The target is an IclR-type helix-turn-helix domain protein from Gammaproteobacteria.

Target sequence: MGKRRLAWQFLCLCHAREHDFSAEQVAQAVGMNSENARIFLALLNKAGRLERVWQGRGALSHRYRLLDASPLPLFKRKQPRKQPLVHQRIWNSVRILRMFTVAEVAATARASEITTRRYLRALERSRLLRVVNREEGRVLYRLNLDSGTEPPQVKPGGVYVPSRQQLYPYREEL

The starting design is an 82-residue minibinder: MKTLKELFEELFEVMKKYEGESGTAKFAVKLLEGNLKRIDNGEEVDFVSAFRVSVLTFQNFPDDEEAVELSNQILKILFGQN

This is the structural model for those sequences.
Amino acid sequence: MGKRRLAWQFLCLCHAREHDFSAEQVAQAVGMNSENARIFLALLNKAGRLERVWQGRGALSHRYRLLDASPLPLFKRKQPRKQPLVHQRIWNSVRILRMFTVAEVAATARASEITTRRYLRALERSRLLRVVNREEGRVLYRLNLDSGTEPPQVKPGGVYVPSRQQLYPYREEL
Amino acid sequence: MKTLKELFEELFEVMKKYEGESGTAKFAVKLLEGNLKRIDNGEEVDFVSAFRVSVLTFQNFPDDEEAVELSNQILKILFGQN
Repeated sequence: MGKRRLAWQFLCLCHAREHDFSAEQVAQAVGMNSENARIFLALLNKAGRLERVWQGRGALSHRYRLLDASPLPLFKRKQPRKQPLVHQRIWNSVRILRMFTVAEVAATARASEITTRRYLRALERSRLLRVVNREEGRVLYRLNLDSGTEPPQVKPGGVYVPSRQQLYPYREEL
Repeated sequence: MKTLKELFEELFEVMKKYEGESGTAKFAVKLLEGNLKRIDNGEEVDFVSAFRVSVLTFQNFPDDEEAVELSNQILKILFGQN
């Protein structure tokens, strides 16, 4: 669940309890970076969903009240960036390429090599990919299980495949 | 129906099992202790920290069905549904 969705749930709780809040309380409640909490509250304030009930000074943060707990449009369609999340882009590339290196997937998906390597390794540890060849400094992967358009989700201990409603555990390291 | 105190006590025991291997569980334990102390002193629960314990559970222990269910019940009480 995204941090902004959790933050919104916290704000709805505050609304139900007729309690104001600060960005720091939001950050504490959901475990998000304080700067990100401030940005989120500023967006909601600009959208007319908050009332500033106390103006902050120096180190003291603004305090807000949620005016209306009705659902926000910005959570409905993942609209603003028009670009799929990085794991979706990587998975799309994997399905197209079928056999690939980290560099090839990263380039195709427009993702960093670090993020790509981490995701591909998780998929390989869960046997969704397999290693075909290892050359010095390069690993060649092949897609082993094409589970469809929804990207597998990295979870503790394995990878969850939504289309099969199944967790594929990481293989044991011998 | 379990009370908020009972729910905090049960989740505390679950988190204690993870405490030796998880800094997140140690943090959850401290938050739960704080609210249990507030309840014992007749004080209002700190709902910010109570909400945080549920978030920590969902984010870090999603496969522990007991912990997730306890956290869902805590959230129901916090929203005033009991």

The site is mostly helical, with hydrophobic target residues L6, F10, L13, A29 and V30 alongside polar K3, Q9, R17, H19, Q25 and Q28. The binder meets it with helix 3 (F47, V48, F51, R52, V55) and helix 4 (L78, F79). All structures and binding changes here come from a model's predictions for each variant, not from measurement. Each trial is compared with the baseline, the best design so far.

## Trial 1: F58W

Suppose F58W is introduced into the binder. What happens to its binding? It likely improves. On helix 3, F58 makes no steady target contact, whereas W58 rests against target L6. The larger ring's reach probably outweighs the contacts lost by binder F47 (target L13, C14) and L78 (target L13). W58 joins the baseline.

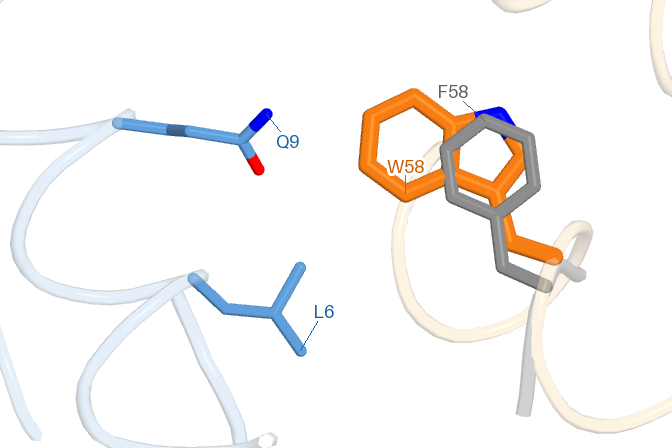
F58W near target L6 and Q9, with the old side chain gray, the new one orange and target residues blue, as in all close-ups. Throughout, dashed lines are the polar contacts of just the one model drawn; the text goes by what most predictions agree on, which may be fewer bonds.

## Trial 2: L78R

Would you expect L78R to help the binder engage the target? No, it should hinder engagement badly. On helix 4, L78 makes a backbone hydrogen bond to target R17; with arginine, the model cannot place the binder reliably. A long, positive side chain may fit poorly beside R17. L78 stays.

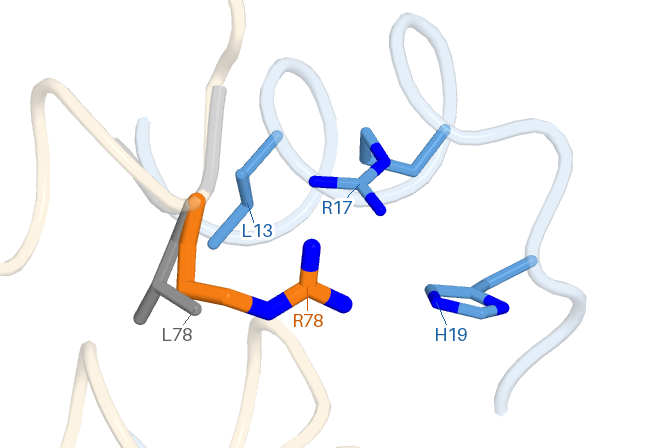
L78R laid onto the baseline pose, with target L13, R17 and H19.

## Trial 3: F79I

Weaker or stronger: the binder with F79I? Much weaker, the model predicts. On helix 4, F79 lies against target L13, while I79 only grazes L13 and A16. The binder shifts, and its R52 loses target G31. Shorter, branched isoleucine apparently cannot replace the broad ring, so F79 stays.

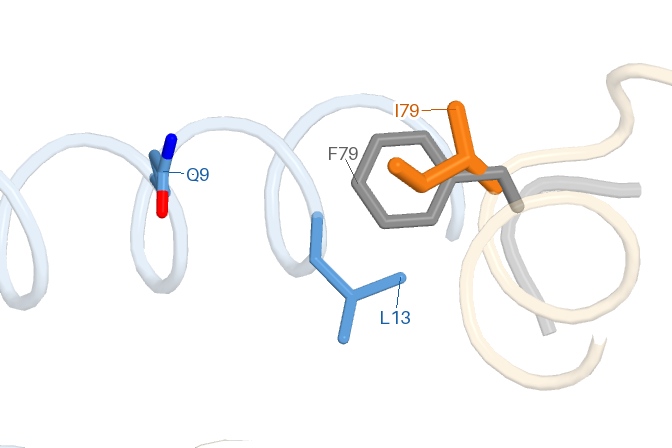
F79I with target Q9 and L13.

## Trial 4: L78Y

How is binding affected by L78Y? Very negatively, by prediction. The baseline arrangement, with its backbone bond to target R17, gives way to an uncertain placement. Tyrosine is uncharged, so the size or polarity it shares with arginine may be the trouble. The swap is dropped.

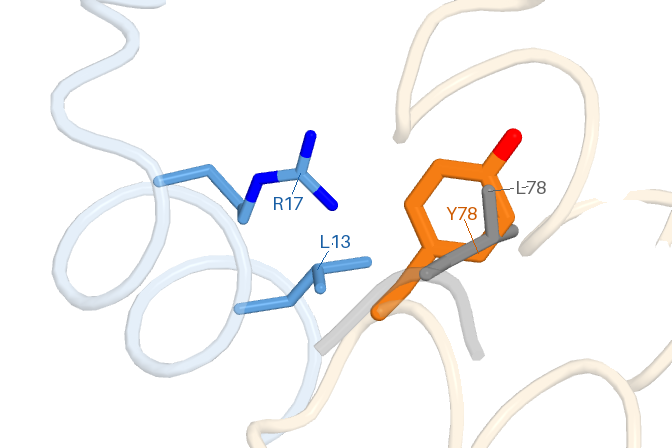
L78Y laid onto the baseline pose, with target L13 and R17.

## Trial 5: F47L

Does F47L leave the binder's affinity intact? No, predicted affinity actually rises sharply. On helix 3, F47 leans on target H19; L47 meets both H19 and R17. The binder moves, its F79 gaining target C12 and A16 while its F51 loses V30. The smaller hydrophobic side chain may let helix 4 seat better. L47 is carried forward.

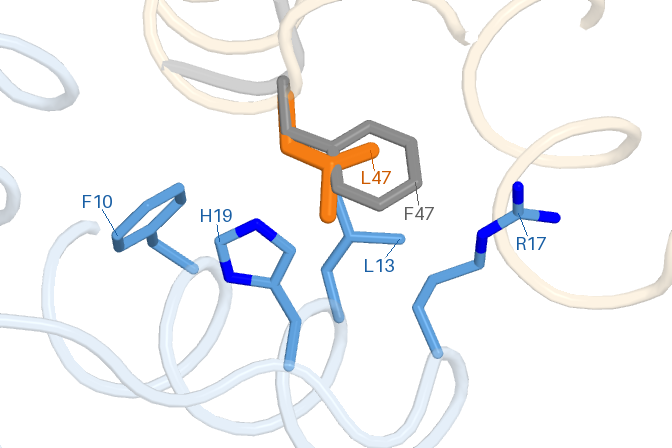
F47L with target F10, L13, R17 and H19.

## Trial 6: V48P

Suppose the binder receives V48P. What happens to its binding? Probably little change at all. Proline touches the same target residues as valine (F10, Q25, Q28 and A29), and binder L78 picks up target L13. Both side chains are compact and nonpolar, which may explain the tolerance. The baseline keeps V48.

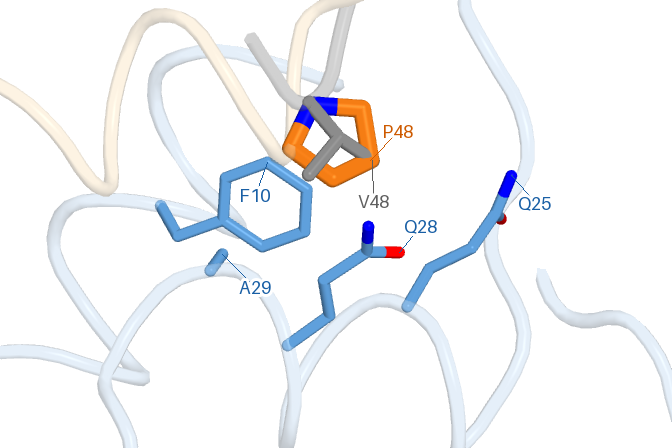
V48P with target F10, Q25, Q28 and A29.

## Trial 7: L47F+V48T+Q59L+L78F

Would you expect L47F+V48T+Q59L+L78F to help engagement? No, it should be a large setback. No dependable complex emerges. Beforehand, binder L47 and V48 are well packed, while Q59 brushes target K3 and L6, and L78 brushes L13 and R17. Undoing F47L plausibly contributes, but the swaps cannot be separated. None is kept.

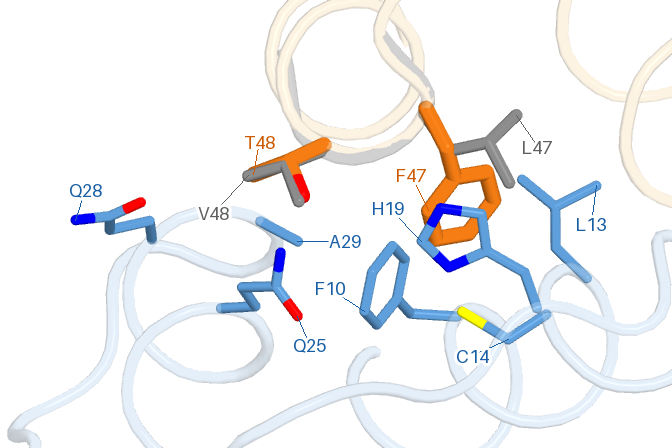
V48T and L47F laid onto the baseline pose, with target F10, L13, C14, H19, Q25, Q28 and A29.

## Trial 8: F51L

Weaker or stronger: the binder with F51L? Far weaker, by prediction. From the middle of the interface, F51 spans target L6, Q9, F10 and A29. With leucine, the docking becomes unreliable, suggesting that this patch needs the ring's breadth as well as its hydrophobicity. F51 remains.

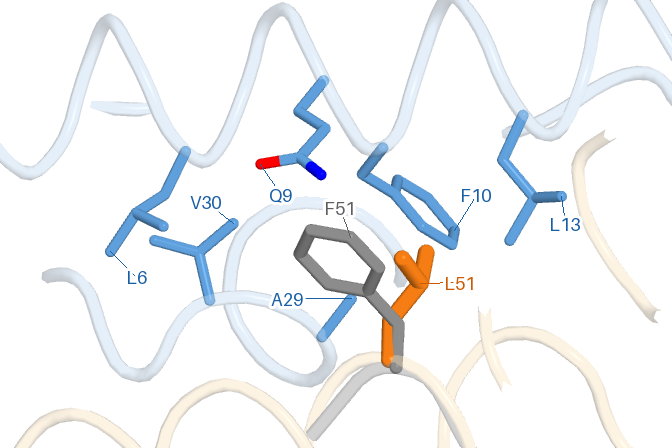
F51L laid onto the baseline pose, with target L6, Q9, F10, L13, A29 and V30.

## Trial 9: V48W

How is binding affected by V48W? Negatively, the model suggests. Tryptophan keeps valine's target neighbors, but the binder shifts, its L47 gaining target C14 and its F51 gaining L13 and V30. These added contacts do not explain the decline; the bulky ring may force a poorer fit. V48 stays.

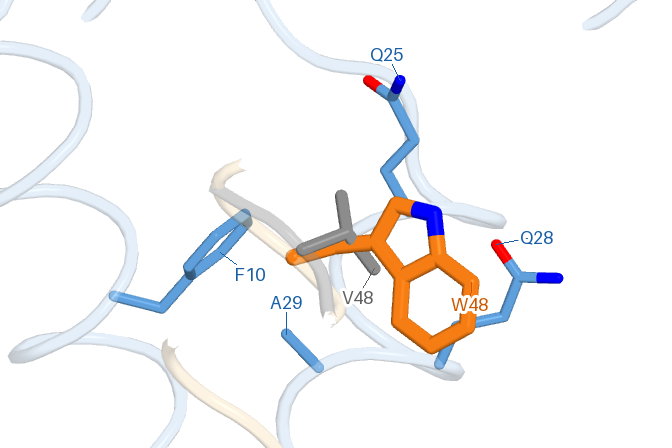
V48W with target F10, Q25, Q28 and A29, the old binder laid onto the new pose.

## Trial 10: L75E

Does L75E leave affinity intact? No, predicted affinity drops steeply. On helix 4, L75 just skims target Q9 and L13, and E75 holds no steady contact. The binder repositions: its F51 and L78 gain target L13, but V55 loses V30 and F79 loses A16. A charge here may disturb the packing that supports the binding face. L75 is retained.

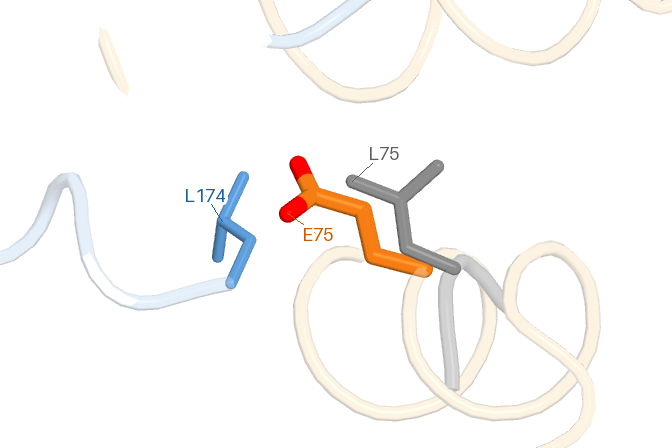
L75E with target L174, the old binder laid onto the new pose.

## Trial 11: L47Y+F51M+V55I+Q59M

Suppose L47Y+F51M+V55I+Q59M is introduced. What happens to binding? It probably weakens greatly. These swaps run along helix 3, including V55, which sits against target L6 and V30, and the model finds no trustworthy arrangement. Losing the F51 ring is a reasonable suspect after trial 8, though nothing is isolated here. The baseline stands.

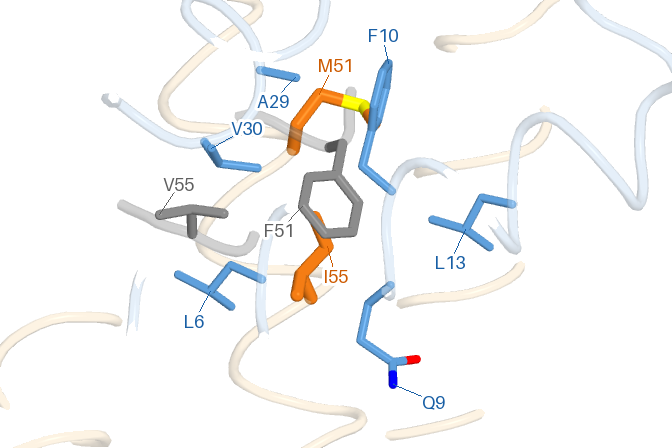
F51M and V55I with target L6, Q9, F10, L13, A29 and V30.

## Trial 12: R52Q

Would you expect R52Q to help engagement? No, it should hinder it. R52 hydrogen-bonds to the backbone of target Q28 and rests on A29. Glutamine keeps both and adds packing and hydrogen bonding with Q28. Binder F51 gains target V30, while F79 loses A16. The contacts offer no clear explanation, though arginine's length or charge may matter. R52 stays.

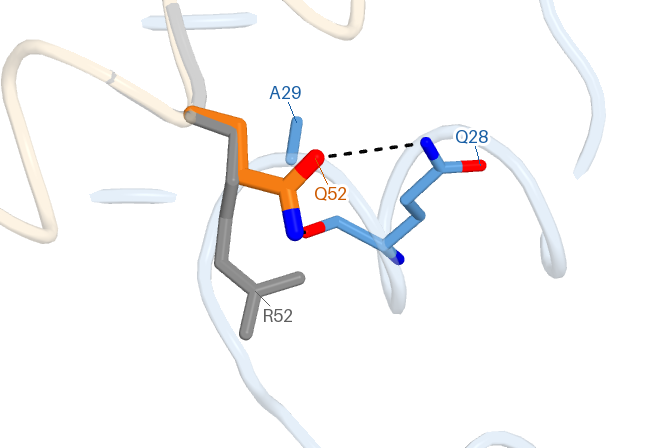
R52Q with target Q28 and A29, the old binder laid onto the new pose.

## Trial 13: L47D+V48G+Q59E+F79M

Weaker or stronger: the binder with L47D+V48G+Q59E+F79M? Predicted to be much weaker, with no credible docking. Binder L47, V48 and F79 all supply nonpolar packing, which aspartate, glycine and flexible methionine may fail to replace. Blame cannot be assigned to any one swap, and all are discarded.

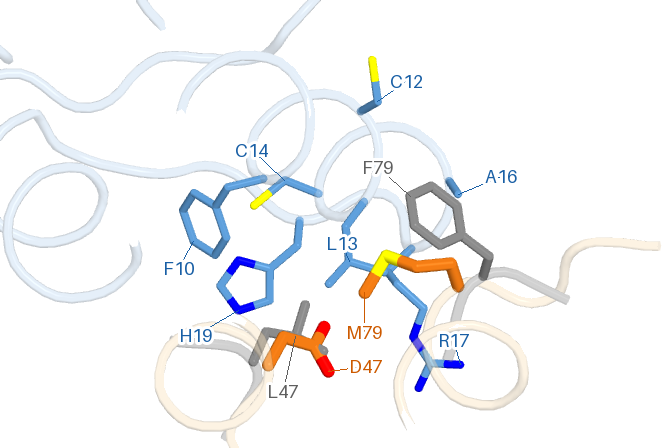
F79M and L47D laid onto the baseline pose, with target F10, C12, L13, C14, A16, R17 and H19.

## Trial 14: R52Y

How is binding affected by R52Y? The prediction is strongly negative. Arginine reaches the backbone of target Q28, whereas tyrosine leaves the binder's position unresolved. Like glutamine, it lacks arginine's charge, and its rigid ring may also struggle to make that bond. R52 is kept.

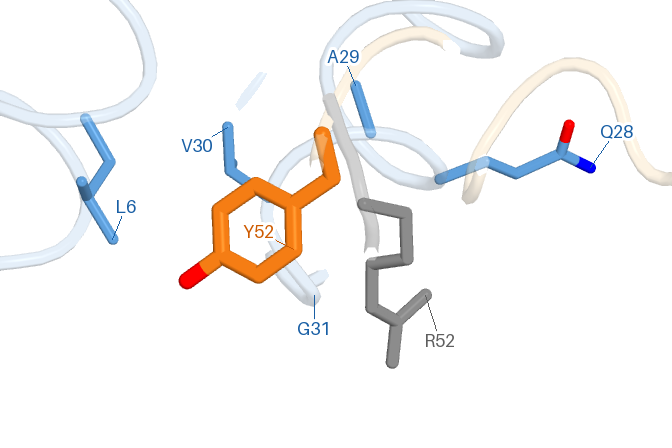
R52Y with target L6, Q28, A29, V30 and G31.

## Trial 15: M1S+Q59E+E69S+I77V

Does M1S+Q59E+E69S+I77V leave affinity intact? No, computed affinity actually increases. Where Q59 only brushes target K3 and L6, E59 forms a salt bridge with K3. Binder F51 also gains target V30, and L78 gains L13. Positions 1, 69 and 77 make no steady target contact before or after. The charge pair is a plausible cause, but it is never tested alone. All four swaps are kept.

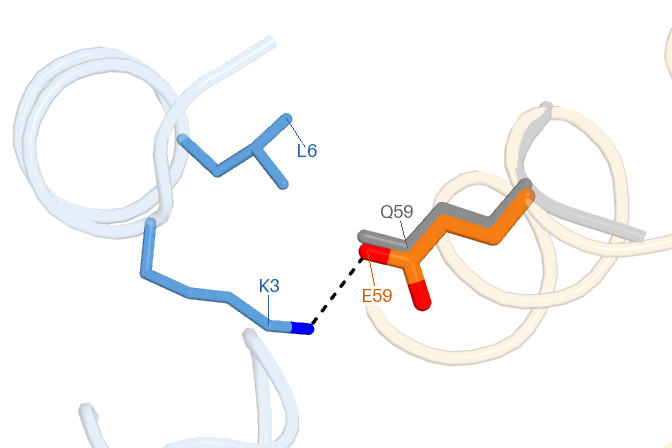
Q59E with target K3 and L6.

## What this target wants

The best design carries M1S+F47L+F58W+Q59E+E69S+I77V and is predicted to bind far better than the start: SKTLKELFEELFEVMKKYEGESGTAKFAVKLLEGNLKRIDNGEEVDLVSAFRVSVLTWENFPDDEEAVSLSNQILKVLFGQN

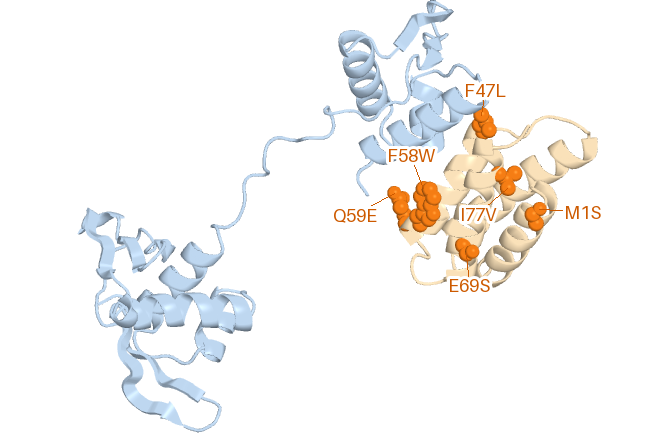
The final complex, with the target pale blue, the binder pale orange and side chains that differ from the start as orange spheres.

The predictions favor a nonpolar binder face with carefully sized side chains. That means phenylalanine at 51 over target L6 and F10, phenylalanine at 79 against C12, L13 and A16, and tryptophan at 58 reaching L6. Leucine suits 47, beside target R17 and H19, as well as 75 and 78. Position 48 takes compact valine or proline, and V55, never changed alone, covers target L6 and V30.

At the edges, the predictions favor binder R52 bonding to the backbone of target Q28 and, more tentatively, E59 opposite target K3. They argue against shrinking the rings at 51 and 79, adding bulk at 47, 48 or 78, putting charge at 75 or 78, and trading R52 for glutamine or tyrosine.